The target was a PaaI family thioesterase from Weissella ceti, possibly a single domain of the protein, and the binder was a 112-residue nanobody. Structures and outcomes were all computed, so any effect on binding described here is a prediction and was not measured.

Target sequence: MTVSKFFHLNAEILTAELVTVTLPITAQTKQPYGVVHGGINALIAEEAASLGANEALKAADRTDVVAVGVDIQTHHLAAVSQGVLEGRATPIHIGGRIQTWKVSIREMITDTPTAFSTVTLTTMPLPK

Starting nanobody, numbered sequentially along the chain: EVQLVESGGGLVQAGGSLRLSCVASGINIKNQLMAWYRQPPGNERDWVATIINSNIYYADSVKGRFTVSRDNAKNTLYLQMNSLEPEDTATYYCWDKESKIWGQGTLVTVSS

Modelled complex:
């Protein structure tokens, strides 16, 4: 069971310029007081940014490497307790070795912002 | 003009089944993000399910009992509700993200 399968984290738009991922709010995503655990925002941000970074590597014909997260900073905003979260990742900077992505997270029906993140990634050779 | 019309609600005994329909006009629902919500009497509107492309997400309270489907030829979103419980009593609404339009709702009453 992977993290993405466990939380039903799915990519809806997947390009080097834009990634959207969705995650349904369930009991497994909540903290004891009934709202979404803040760590879920960071999970969404890491996934969306990692997918985008790898799309950027593919677009640059860099198929011998994979993006690996180096740093994530997440600013938690409003709390929500139901619905579907969407993370929307766009690049800030795509360098030869370092990429920086921003991710905005919100509940899709109410448009309630739940977090904003920055994610820094580097490249590593693909394992054999 | 975009319009969503829900139908199929009614009175049903606990353990029973109903299928709700949401007929859309003014939009093509094929790839639209759409959702089902419900409003129990005297309560806030609760999320039931969302369909996004090929993915369908359900609230914990309905998972395993409710199924969302869409028929592109009829431009209609469905909610199949099985093993109904009294707690499922609510007005059910469909919603479309692009237009931000809600339907008018269809009442489901589940008796003991």
């Amino acid at each position: 069971m992977t993290v993405s399968k466990f939380f039903h984290l799915n990519a809806e738009i997947l390009t080097a310029e834009l990634v959207t991922v969705t995650l349904p709010i369930t009991a497994q995503t909540k903290q004891p007081y009934g709202v979404v655990h803040g760590g879920i925002n960071a999970l969404i941000a890491e996934e969306a940014a990692s997918l985008g970074a790898n799309e950027a590597l593919k677009a640059a014909d860099r198929t011998d490497v994979v993006a690996v997260g180096v740093d994530i900073q997440t600013h938690h905003l409003a709390a929500v307790s139901q619905g579907v979260l969407e993370g929307r990742a766009t690049p800030i900077h795509i360098g030869g070795r370092i990429q920086t992505w921003k991710v905005s997270i919100r509940e899709m029906i109410t448009d309630t912002p739940t977090a904003f993140s920055t994610v820094t990634l580097t490249t590593m050779p693909l394992p054999k | 003009e975009v319009q969503l019309v829900e139908s199929g609600g009614g009175l049903v005994q606990a353990g029973g089944s109903l299928r709700l329909s949401c007929v859309a006009s003014g939009i093509n629902i094929k790839n639209q993000l759409m959702a089902w919500y419900r409003q129990p009497p005297g309560n806030e509107r609760d999320w039931v399910a969302t369909i996004i492309n090929s993915n369908i997400y359900y609230a914990d309270s309905v998972k395993g009992r409710f199924t969302v489907s869409r028929d592109n030829a009829k431009n209609t979103l469905y909610l199949q509700m099985n093993s109904l419980e009294p707690e499922d009593t609510a007005t059910y609404y469909c919603w479309d993200k692009e237009s931000k339009i809600w339907g008018q709702g269809t009442l489901v009453t589940v008796s003991s």

The site on the target comprised strand residues, including N10, E12, T22, P24 and V84, the region around T26 and A27, and the loops bearing Q82 and M108 to D111. The nanobody met it with all three CDRs and part of its framework. Each trial was made from the running best and compared with it.

In trial 1, I52F/Y57R/K97I was predicted to impair binding severely. In CDR2, I52 had packed against target E12, T22 and M108, while Y57 had hydrogen-bonded to N10 and T22 and rested on P24 and V84. K97 in CDR3 had touched M108. The variant could not be placed reliably, and the three effects could not be separated.

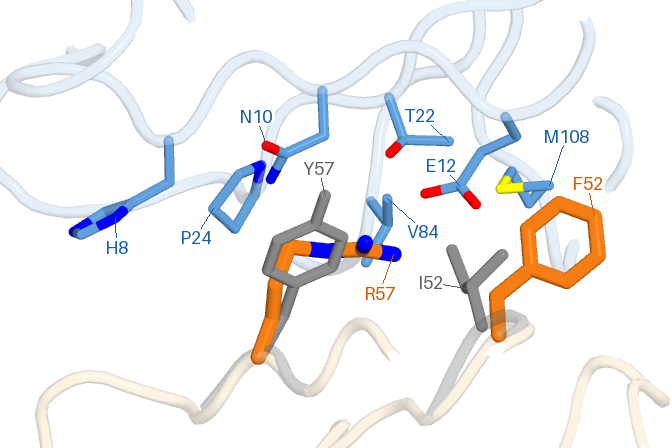
Y57R and I52F overlaid on the earlier pose, with old side chains gray, new ones orange and target residues, including E12, T22 and M108, blue. Only one of the repeated predictions is pictured each time, with dashes for its possible hydrogen bonds; the description keeps to bonds found in a majority of the models.

Trial 2, N55Y/Y57Q/K100H, scored far below the running best. It replaced N55, a hydrogen-bond partner of target E12, along with the aromatic ring at 57 and the lysine paired with target D111. Any of these changes might explain why no dependable pose emerged.

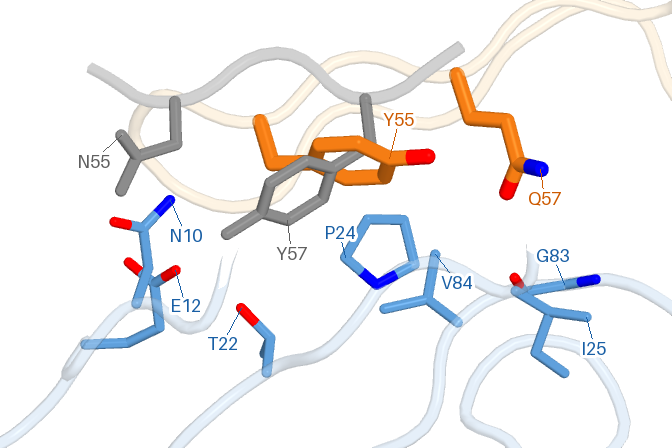
Y57Q and N55Y with target N10, E12, T22 and V84.

W95P, in trial 3, was expected to enhance affinity and was carried forward. The CDR3 tryptophan had packed against target I109. Proline only grazed that residue, but binder L33 and A35 now reached it, suggesting that removing the large ring let I109 settle closer to CDR1.

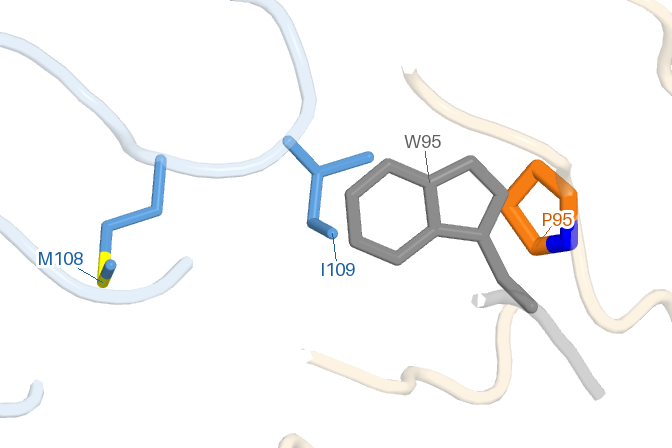
W95P with target M108 and I109.

With L33M/N53V/Y57R in trial 4, predicted affinity was much lower. L33 had covered target M108 and I109, and N53 had hydrogen-bonded to E12, which a valine side chain cannot do. Y57 was also replaced, and the uncertain complex did not show which change mattered most.

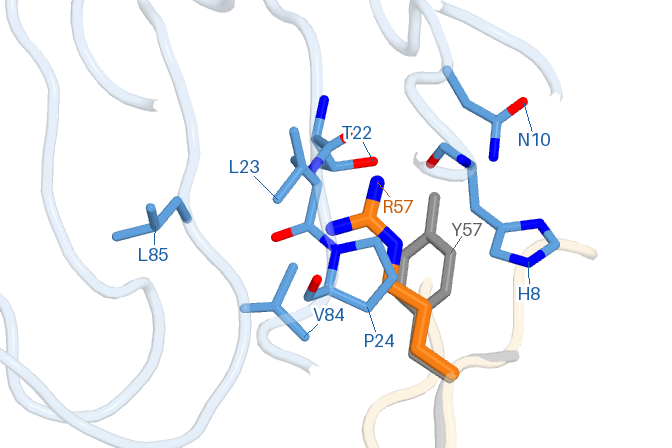
Y57R overlaid on the earlier pose, with target N10, T22, P24 and V84.

Trial 5 introduced Y57W alone, which was predicted to be strongly deleterious. No reliable binding mode was found. Tryptophan lacks the tyrosine hydroxyl and is bulkier, so in these surroundings it may have lost the hydrogen bonds to target N10 and T22 without finding room to pack.

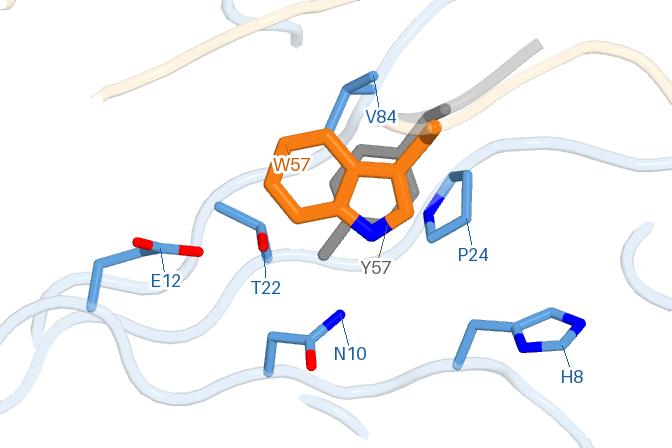
Y57W with target N10, T22, P24 and V84.

In trial 6, the CDR2 substitution S54R scored above the running best and was retained. Neither serine nor arginine touched the target consistently, so the contacts did not explain the gain. Longer-range attraction to the acidic target residue E12 was one possibility.

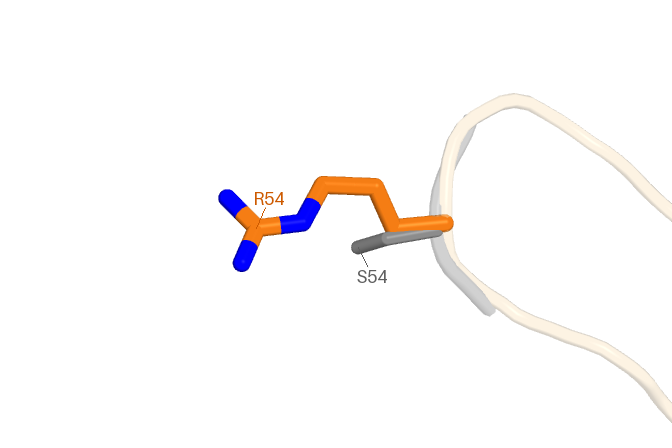
S54R, with no target residue near enough to be drawn.

I56K, in trial 7, was expected to reduce affinity sharply. I56 had made no stable target contact, yet the variant lacked a credible pose. The isoleucine may have supported the CDR2 conformation from within the nanobody.

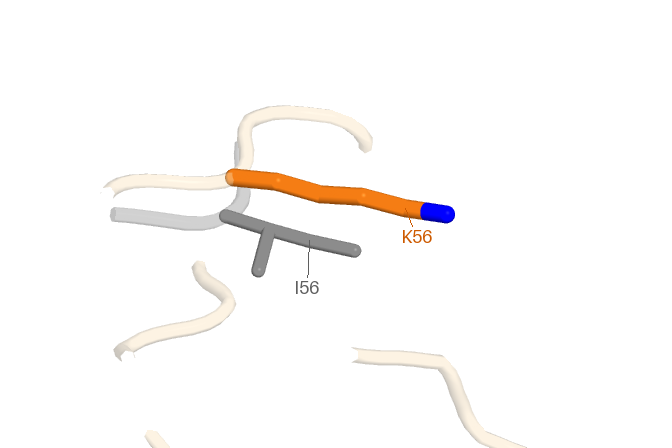
I56K, with no target residue close enough to appear.

Trial 8 repeated Y57W, now with R54 present, and it scored far below the running best. The tyrosine's hydrogen bonds and packing again gave way to an uncertain pose, so R54 was not enough to make tryptophan acceptable.

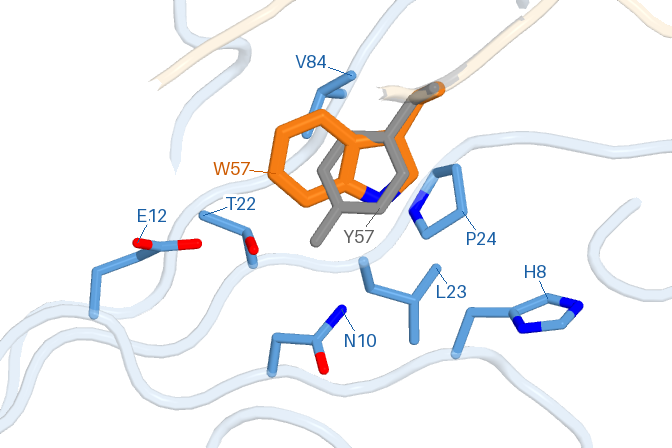
Y57W overlaid on the earlier pose, with target N10, T22, P24 and V84.

T50V, in trial 9, was predicted to impair binding greatly, leaving no trustworthy complex. T50 of CDR2 had packed against target V84, a contact that the similarly shaped valine should have suited. The contacts thus offered no explanation, although the lost hydroxyl may have had a structural role.

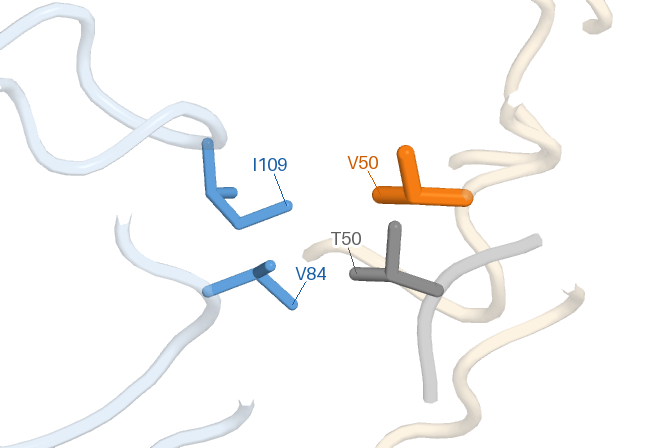
T50V with target V84 and I109.

For I29L in trial 10, predicted affinity was lower. Neither side chain at this CDR1 position engaged the target steadily, so any effect was presumably indirect, perhaps through the shape of the loop.

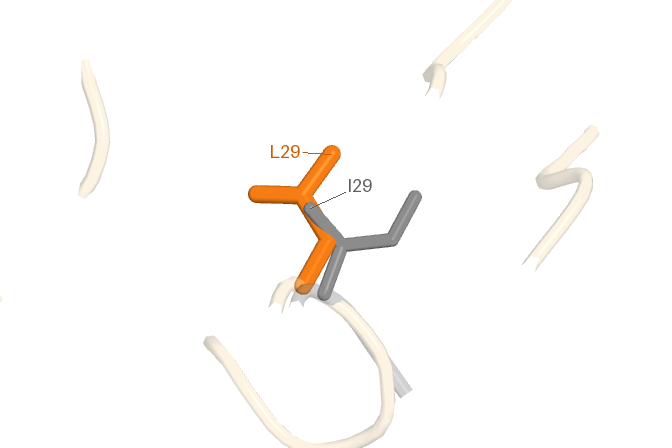
I29L, with no target residue within drawing range.

In trial 11, K100E was predicted to be highly deleterious. The CDR3 lysine had formed a salt bridge with target D111, and the variant could not be positioned with confidence. Reversing the charge probably turned attraction into repulsion.

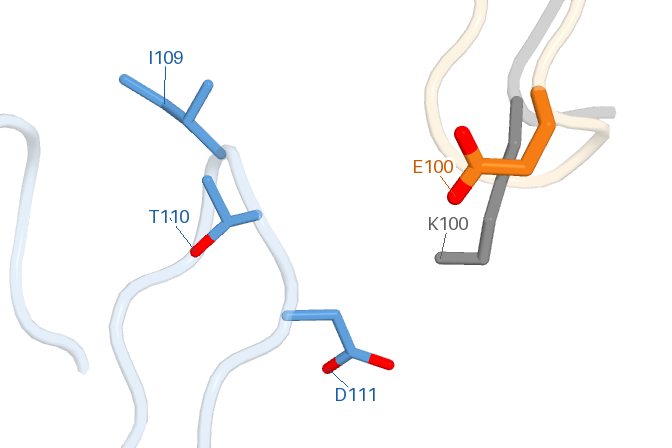
K100E with target I109, T110 and D111.

N53Y, in trial 12, was expected to reduce affinity substantially. The compact asparagine had hydrogen-bonded to target E12, whereas the tyrosine variant had no convincing pose. The larger ring may have been unable to keep that bond in the available space.

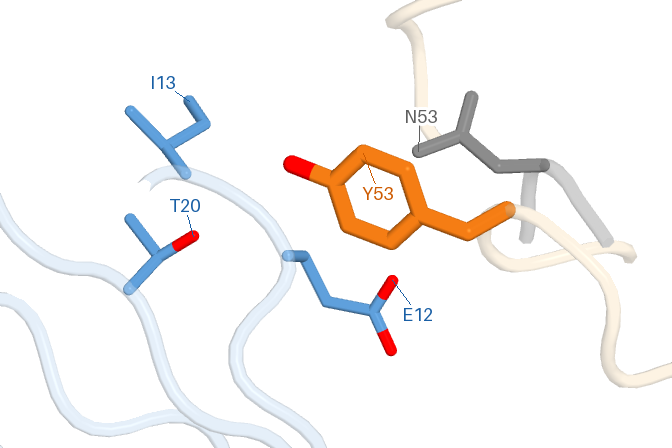
N53Y with target E12, I13 and T20.

Trial 13 tested Y57R alone, and it scored far below the running best. The nanobody adopted a different pose, in which R57 lay against target D64, P125, L126 and K128, hydrogen-bonded to the L126 backbone and approached the like charge of K128. A flexible, charged side chain seemed a poor substitute for a ring on the largely nonpolar surface of T22, P24 and V84.

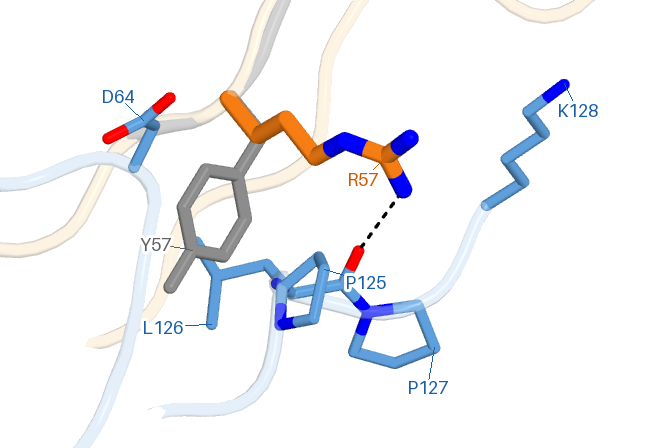
Y57R, with the old binder overlaid on the new pose, and target D64, P125, L126 and K128.

In trial 14, I52N/N55R/Y57W was predicted to improve binding and became the running best. N52 only brushed target E12 and M108, against which isoleucine had packed. W57 gave up the tyrosine's hydrogen bonds but covered T22, P24 and V84 and extended to M108. R55 kept contact with N10 and replaced the hydrogen bond to E12 with a salt bridge. Binder R54 now also paired with E12, while N53 lost its bond to it. Binder T50 shifted from V84 to I109, and K97 was no longer close to the like-charged target R106.

Since Y57W alone had twice been predicted to be deleterious, its effect apparently depended on its neighbours. The smaller residue at 52 may have made room for the indole, or the arginines may have compensated for the lost hydrogen bonds, but no single substitution could be credited.

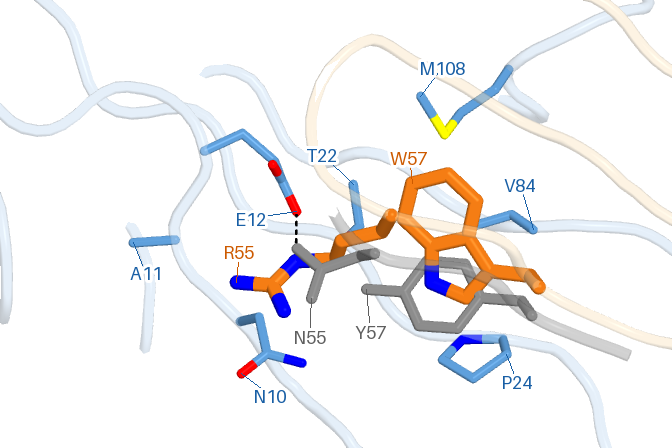
Y57W and N55R with target N10, E12, T22, P24, V84 and M108.

Predicted affinity was far lower for N52D/R54T/W57F in trial 15. T54 lost the arginine's salt bridge to target E12 and its hydrogen bonds to the A11 and E12 backbone. F57 retained T22 and V84 but no longer reached P24 or M108, and D52, barely in contact with M108, added negative charge to a loop facing E12. Elsewhere, binder R55 left N10, K100 lost its salt bridge with D111, and K97 again approached R106. The individual contributions remained unresolved.

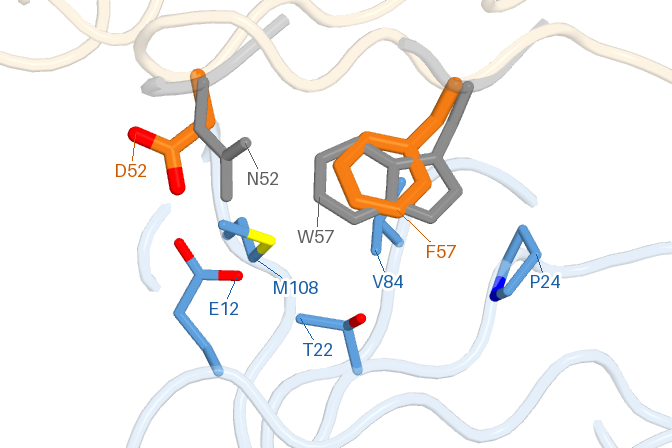
W57F and N52D with target E12, T22, P24, V84 and M108.

A35W, in trial 16, was predicted to be strongly deleterious. The small CDR1 alanine had packed against target I109, and the variant yielded no reliable pose. Tryptophan probably filled the space that I109 needed.

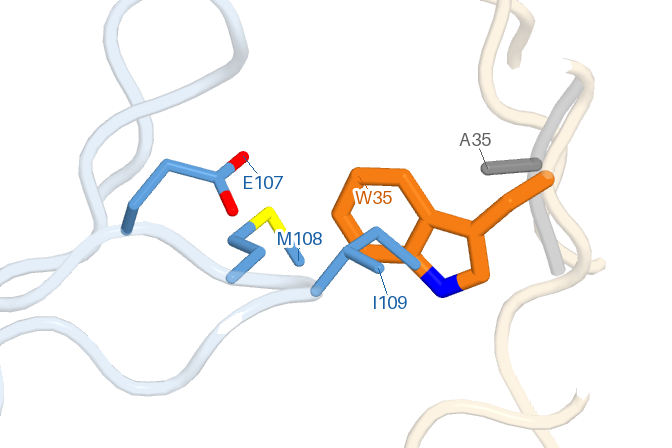
A35W overlaid on the earlier pose, with target E107, M108 and I109.

The best design overall was that of trial 14, carrying I52N/S54R/N55R/Y57W/W95P. It scored far above the starting nanobody, and its interface was predicted with confidence.

Final sequence: EVQLVESGGGLVQAGGSLRLSCVASGINIKNQLMAWYRQPPGNERDWVATINNRRIWYADSVKGRFTVSRDNAKNTLYLQMNSLEPEDTATYYCPDKESKIWGQGTLVTVSS

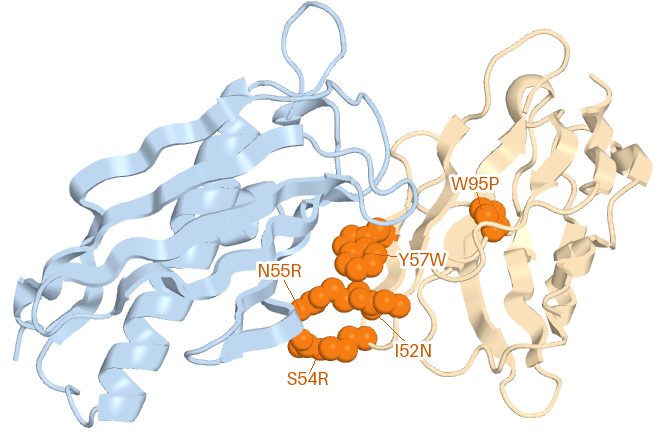
The final complex, with the target pale blue, the binder pale orange and side chains differing from the start as orange spheres.

Taken together, the predictions favored a binder that enclosed target I109 with L33, A35, Y37 and T50, with small side chains at 35 and 95 leaving it room. They favored positive charge opposite the target's acidic residues, with R54 and R55 at E12, and K97 and K100 at D111. Position 57 called for an aromatic ring over T22, P24 and V84, either tyrosine or, in the company of N52 and R55, tryptophan. Framework R45, W47 and D60 held target Q82 to V84, T26 and A27 in both the starting and final designs, but were never varied. The predictions disfavored bulk at 35 or 53, negative charge at 100, arginine at 57 and lysine at 56, as well as the seemingly conservative T50V and I29L.